Designing a nanobody against a bacterial CoA-binding protein

The binder covers a surface of this CoA-binding protein made mostly of loops, where glycines lie among hydrophobic and basic side chains. All structures and outcomes here are computed from predicted complexes, not measured.

Target sequence: MKMNPEAYGKIAVIGVSGDASKYGHRIFRELLNAGYPVNGVNPKGGFVLGRHIYKNLEDLEPRPDLVITVIPPEATEKIVEQCNKLGIKTIWMQPGSESPKAEKKALEYGIRAVTACFMVKEGLW

Starting nanobody: EVQLVESGGGLVQAGDSLRLSCTASGRSIDDVLVAWFRQAPGKEREFVSVINHAANDMDYADSVRGRFSISADSAKNTVYLQMNSLKPEDTAVYYCAVALNIDYVLPGVLSDFDHWGQGTQVTVSS

Structure prediction before any mutation:
């Protein structure tokens, strides 16, 4: 049975690039096309696929329920700290974005960390 | 051909409000990004605000956030910039611009915008 796109609440994808060949861009495009309530985050800001890209996770209102990282592992560690500060309880670390240190911090903070491809899990890839 | 006509500029005092209009022809504002830029004498043209009306998604330069708001009326094919709490440093020629390819737009990159209006003068006296 196909997953309900709204089952995860509001999603933030960290690492949305304007470069269409990049993993974060492709994830963002396919989540948008599948009807997921998703916003993108990248320090460069701008608009990608017609959508405003937020420079910081904390700028999202309302707060996202799920954070998906498509960024280098060391940057993922900082995102876990931000999730803790913001009260976000679930983080999905895409392949290439996972960090043992980030996973340990998430556990200490009571944040559910998933190290898997969200797109495969959802049947979109 | 896409054409943009700005209006609503004028001379006002600090603290006043003005509303600028940008009326587009040749293309629906629902299909593009529409932005406001401004250029003070001797300065470079700088980003002010941008809207994707179809997605109800917008952004602002930090210098105007909280004071300016961008909106649109699809029936009139017009984008508005409501400028509140105006300051002398807001004095500039204000330009409307559109980006036709919305796949990736950085508002600070002027070459990402394909069509420009002729501009409308806003002067804020102290």
């Amino acid at each position: 049975m196909k997953m309900n796109p709204e089952a995860y609440g509001k999603i933030a994808v960290i690492g949305v690039s304007g470069d269409a060949s990049k993993y974060g861009h492709r994830i963002f495009r396919e989540l948008l096309n599948a009807g997921y309530p998703v916003n993108g985050v990248n320090p460069k800001g701008g608009f990608v696929l017609g959508r405003h890209i937020y420079k910081n996770l904390e700028d999202l209102e309302p707060r996202p329920d799920l954070v998906i990282t498509v960024i280098p592992p060391e940057a993922t560690e900082k995102i876990v700290e931000q999730c803790n500060k913001l009260g976000i309880k679930t983080i999905w670390m895409q392949p290439g974005s996972e960090s043992p240190k980030a996973e340990k911090k998430a556990l200490e903070y009571g944040i559910r960390a998933v190290t898997a491809c969200f797109m495969v899990k959802e049947g979109l890839w | 051909e896409v054409q943009l006509v700005e209006s609503g500029g004028g001379l006002v005092q600090a603290g006043d409000s003005l509303r600028l209009s940008c009326t587009a022809s040749g293309r629906s504002i629902d299909d593009v990004l529409v932005a406001w830029f401004r250029q003070a004498p001797g300065k470079e043209r700088e980003f002010v605000s941008v809207i994707n009306h179809a997605a109800n998604d917008m952004d602002y330069a930090d210098s105007v956030r909280g004071r300016f708001s961008i909106s649109a009326d699809s029936a009139k094919n017009t984008v508005y910039l409501q400028m509140n709490s105006l300051k002398p440093e807001d004095t500039a020629v204000y330009y409307c611009a559109v980006a036709l390819n919305i796949d990736y737009v950085l508002p600070g990159v002027l070459s990402d915008f394909d069509h420009w209006g002729q501009g409308t003068q806003v002067t804020v006296s102290s």

Numbering runs sequentially along each chain, not by an antibody scheme. The site comprises target loop residues G18, A20 and K44 through H52, plus H25 in a helix. Every mutation is in the binder, and each round is compared with the working design, the best so far.

Problem: What follows from L to A at position 33 and Y to W at position 104?

Solution: Computed binding goes down sharply. Binder L33 in CDR1 rests on target F47, and Y104 in CDR3 on target G18 and V48. The variant has no reliable docking arrangement. Alanine may leave a gap, or tryptophan may crowd the loop. Neither is kept.

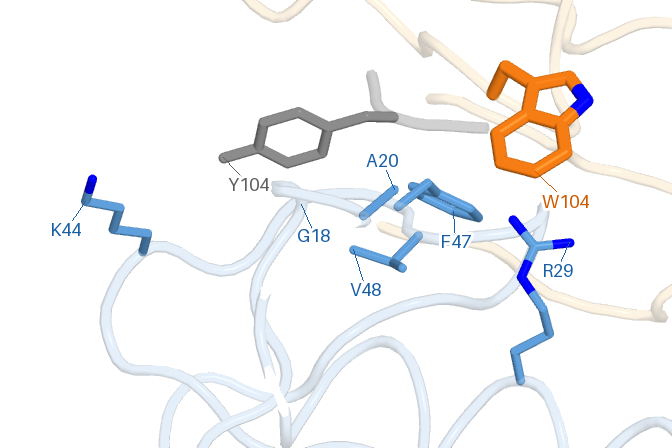
Y to W at 104, overlaid on the earlier pose near target G18 and V48, with the old side chain gray, the new orange and target residues blue. Only one of the repeated predictions is pictured each time, with dashes for its possible hydrogen bonds; a bond that most other predictions lack is treated as absent in the text.

Problem: How do N to T at position 52 and D to I at position 103 fare?

Solution: They are predicted to improve binding, and both enter the working design. In CDR2, T52 keeps asparagine's hydrogen bond to the target G50 backbone and adds packing there. I103 retains the backbone bond to target L49. Binder I102 gains packing and a backbone bond with L49, and binder P107 meets target F47. Losing a charge beside hydrophobic L49 may help, though credit cannot be divided.

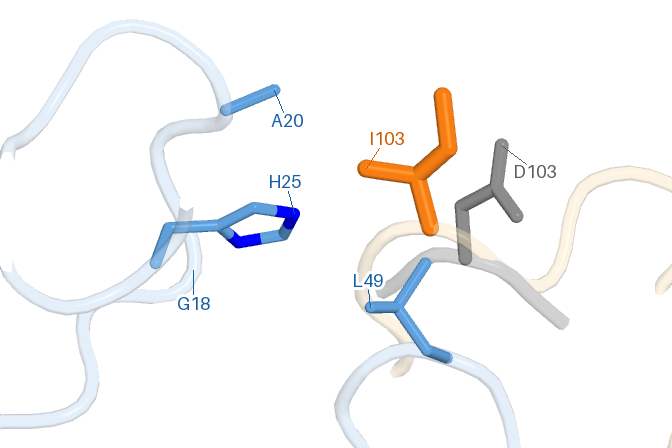
D to I at 103, near target A20, H25 and L49.

Problem: What about L to A at position 33 with Y to R at position 104?

Solution: Computed binding falls steeply, and both are discarded. No dependable pose emerges. Alanine shortens the side chain touching target F47, while arginine brings a flexible, charged group where a ring lay against target G18 and V48. Either could be responsible.

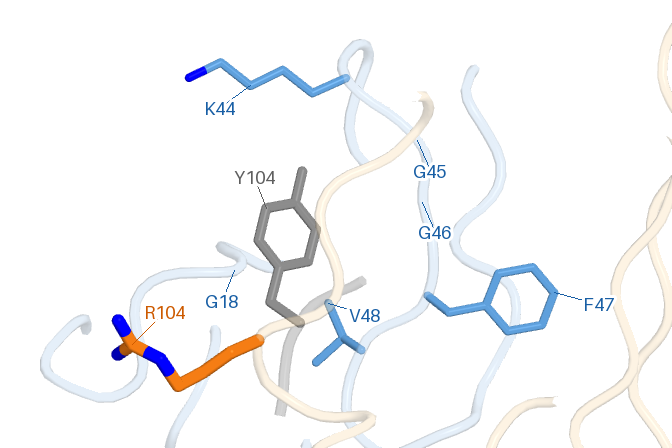
Y to R at 104, overlaid on the earlier pose near target G18, K44 and V48.

Problem: What comes of D to T at position 59 and L to G at position 106?

Solution: The pair is predicted to impair binding severely and is dropped. Binder D59 lies against target F47 and H52, whereas L106 only grazes target K44, G45 and G46. The variant's placement is uncertain. Threonine may fit poorly, or glycine may loosen CDR3.

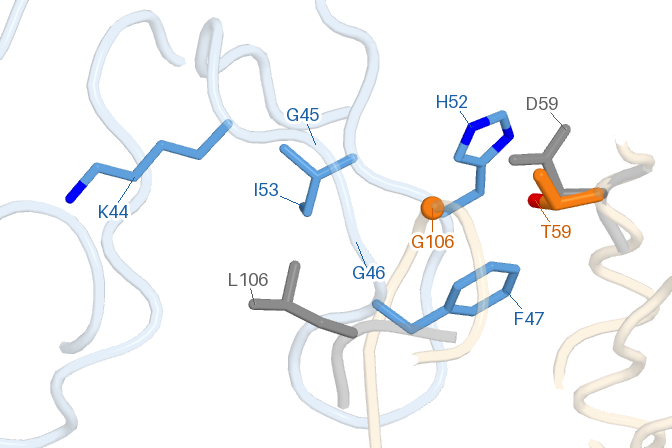
D to T at 59 and L to G at 106, overlaid on the earlier pose near target K44 to F47 and H52.

Problem: How does the binder respond to V to T at position 50 and I to T at position 103?

Solution: Computed binding goes down, so the working design stands. Binder T50 still touches target F47, and T103 keeps the backbone bond to target L49, but binder D57 loses contact with F47. Both mutations put a hydroxyl near hydrophobic side chains, which may cost more in lost hydration than it returns.

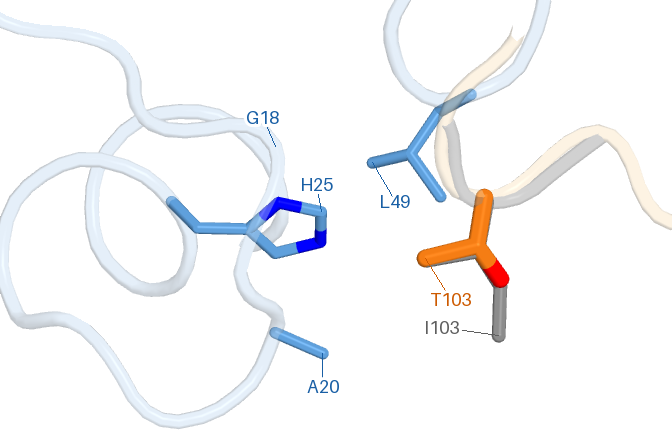
I to T at 103, near target A20, H25 and L49.

Problem: Where do A to Q at position 55 and D to S at position 57 lead?

Solution: Computed binding goes up, and both are carried forward. Binder A55 hardly reaches target G50 and R51, but the longer glutamine packs against both. S57 preserves the hydrogen bond to the target H52 backbone while giving up aspartate's packing and its salt bridge with R51. Binder I102 also loses its packing on target L49. Glutamine's reach may outweigh these losses, and the salt bridge appears dispensable.

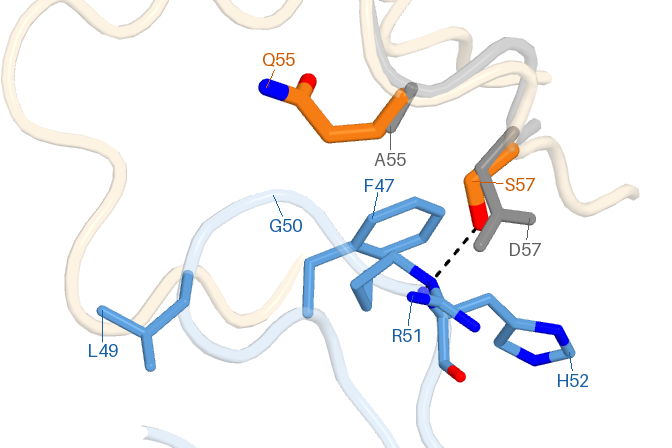
A to Q at 55 and D to S at 57, near target G50, R51 and H52.

Problem: What happens with S to N at position 57 and Y to N at position 104?

Solution: Computed binding drops far, and neither is retained. Binder N57 keeps the bond to the target H52 backbone and touches target R51, but binder Q55 loses R51. N104 still meets target G18 but no longer V48, and binder I102 stops packing on target G50. The missing aromatic ring is a plausible cause, though not isolated.

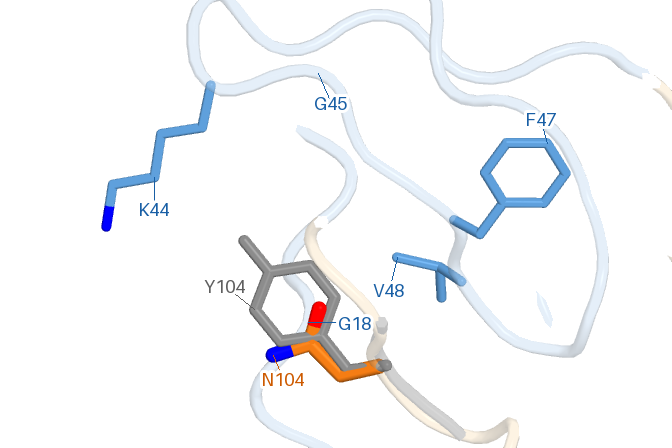
Y to N at 104, near target G18 and V48.

Problem: What is the effect of L to T at position 33 and I to W at position 102?

Solution: A large loss of binding is predicted, and both are set aside. The model cannot place this variant with confidence. Threonine offers target F47 less hydrophobic surface than leucine, and tryptophan's bulk might disrupt the backbone bonds from binder position 102 to target L49 and G50.

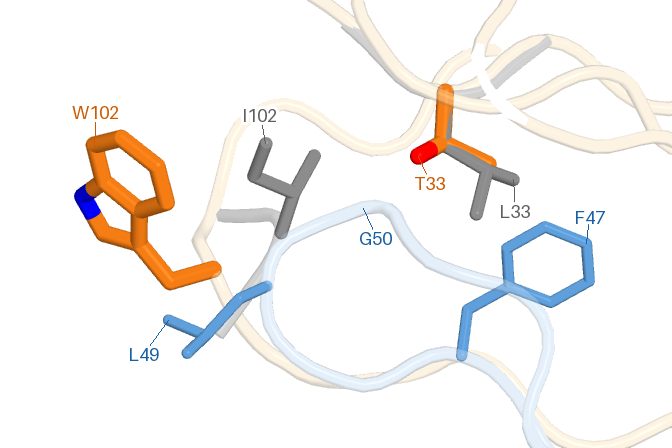
L to T at 33 and I to W at 102, overlaid on the earlier pose near target F47, L49 and G50.

Problem: How do D to F at position 59 and I to M at position 103 turn out?

Solution: They are predicted to impair binding greatly and are not adopted. Binder F59 still packs against target F47 and H52 but cannot make the hydrogen bond to H52 that aspartate shows here. M103 keeps the backbone bond to target L49 and reaches target A20 and H25. That extra packing may be strained, or simply fail to repay the lost bond.

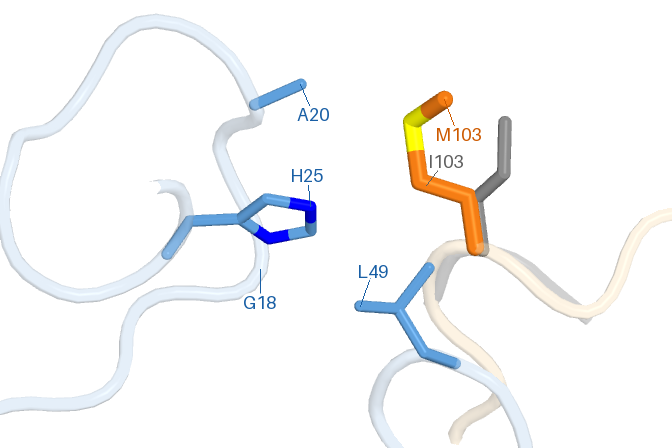
I to M at 103, near target A20, H25 and L49.

Problem: What results from T to I at position 52 and S to G at position 57?

Solution: Computed binding goes down heavily, leaving the working design unchanged. No trustworthy pose remains. Binder T52 and S57 hydrogen-bond to the target backbone at G50 and H52, respectively. Both mutations remove a hydroxyl, which probably weakens CDR2's hold on the loop.

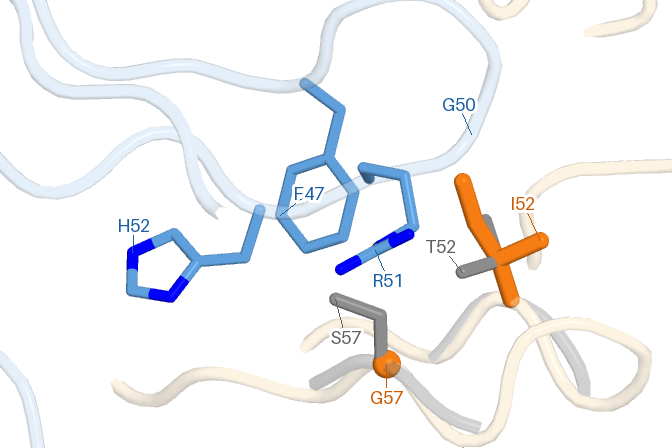
T to I at 52 and S to G at 57, overlaid on the earlier pose near target G50 and H52.

Problem: What do S to T at position 28 and A to S at position 54 do?

Solution: Computed binding rises, and both join the working design. Neither position touches the target consistently, before or after. Elsewhere, binder Y104 gains a hydrogen bond to the target G45 backbone, and I102 regains packing on target L49 while losing its backbone bond to G50. Any effect seems indirect, and the contacts do not explain how it arises.

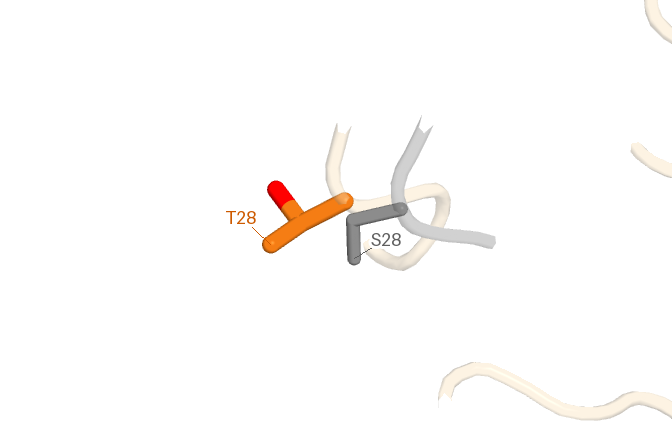
S to T at 28, with no target residue near enough to draw.

Problem: What about S to V at position 57 with Y to K at position 104?

Solution: The prediction is for much weaker binding, so neither stays. The docking is unreliable. Valine lacks serine's hydroxyl for the target H52 backbone. Lysine lacks the ring that lies on target G18 and V48, and brings positive charge near target K44. Either change could matter.

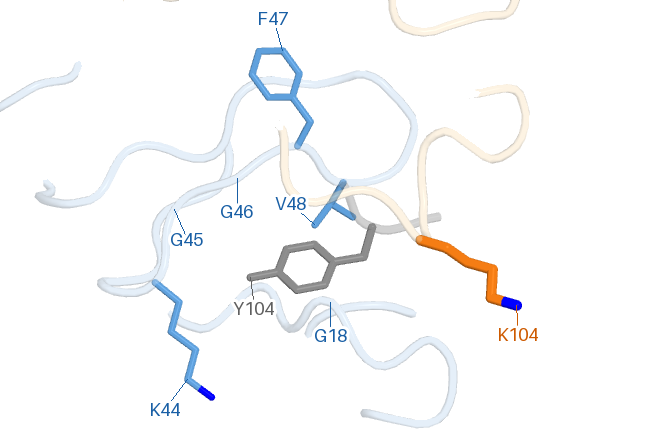
Y to K at 104, overlaid on the earlier pose near target G18, K44, G45 and V48.

Problem: How do S to K at position 57 and I to V at position 103 perform?

Solution: Computed binding declines steeply, and both are left behind. There is no convincing pose. Binder S57 now packs on target R51, which could repel lysine. Valine is a milder change at a position that bonds to target L49 through its backbone, but it cannot be cleared.

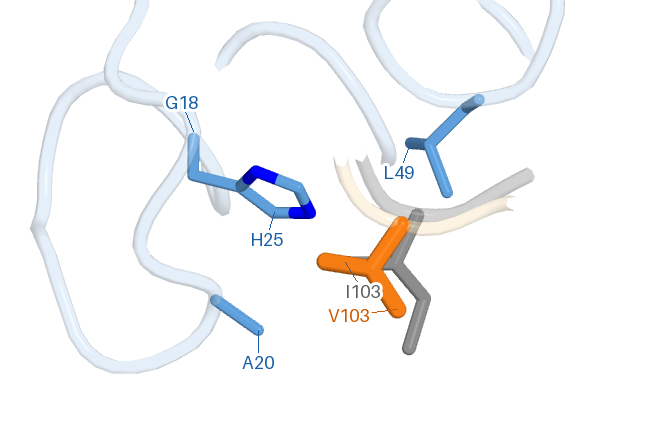
I to V at 103, near target A20, H25 and L49.

Problem: What follows from I to F at position 102 and Y to N at position 104?

Solution: These are predicted to impair binding badly and are rejected. The complex is too uncertain to read. Phenylalanine may be too broad where isoleucine fits against target L49, and asparagine probably cannot span tyrosine's contacts with target G18, G45 and V48.

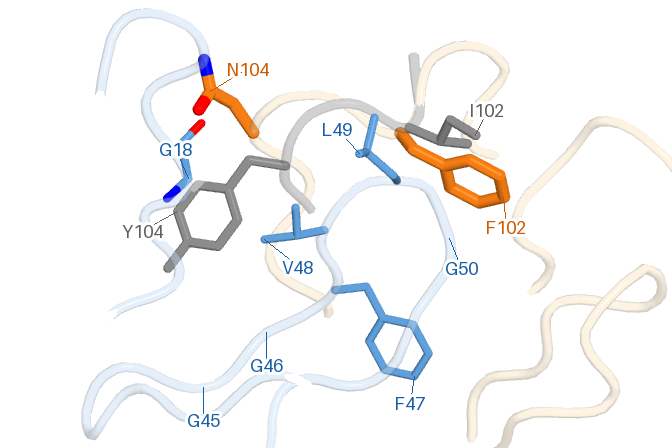
I to F at 102 and Y to N at 104, overlaid on the earlier pose near target G18, G45, V48 and L49.

Problem: What comes of S to D at position 57 and P to H at position 107?

Solution: Computed binding goes far down, and neither is kept. The variant finds no dependable placement. Earlier designs accommodate aspartate at binder position 57 beside target R51, so suspicion falls on replacing P107, which packs on target F47 and may stiffen CDR3. The pairing leaves this unproven.

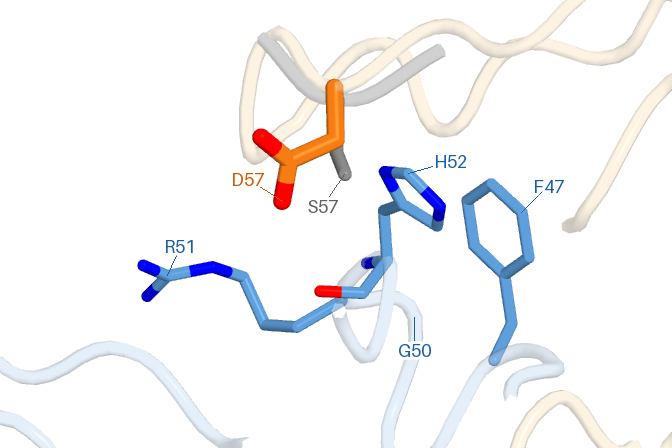
S to D at 57, overlaid on the earlier pose near target R51 and H52.

The best design overall comes from round 11. It carries T28, T52, S54, Q55, S57 and I103, has a confidently modelled interface, and is predicted to bind far better than the start.

Final nanobody: EVQLVESGGGLVQAGDSLRLSCTASGRTIDDVLVAWFRQAPGKEREFVSVITHSQNSMDYADSVRGRFSISADSAKNTVYLQMNSLKPEDTAVYYCAVALNIIYVLPGVLSDFDHWGQGTQVTVSS

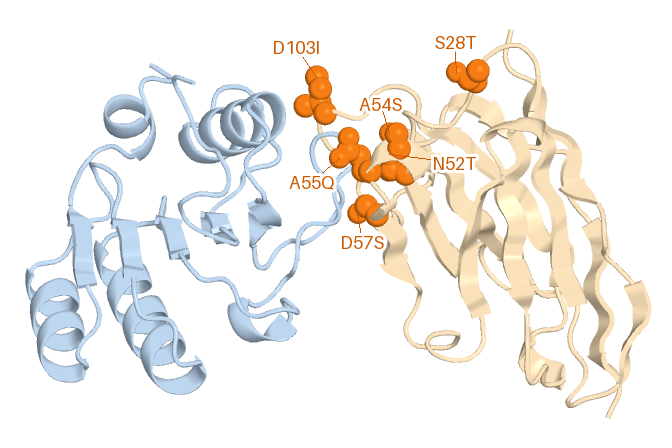
The final complex, target pale blue and binder pale orange, with side chains that differ from the start as orange spheres.

What does this target want? The predictions favor surrounding target F47 with hydrophobic binder residues L33, V50 and P107, while I102, I103 and V105 pair their backbones with target L49 and F47. They favor tyrosine at binder position 104, covering target G18 and V48 and bonding to G45. In CDR2, they favor small hydroxyl side chains at 52 and 57 for the target backbone, glutamine at 55 to reach target G50 and R51, and aspartate at 59 beside target H52.

Since mutations come in pairs, individual preferences remain inferences. The predictions argue against shrinking binder L33, replacing Y104, L106 or P107, placing aromatic rings at 59 or 102, or putting positive charge at 57.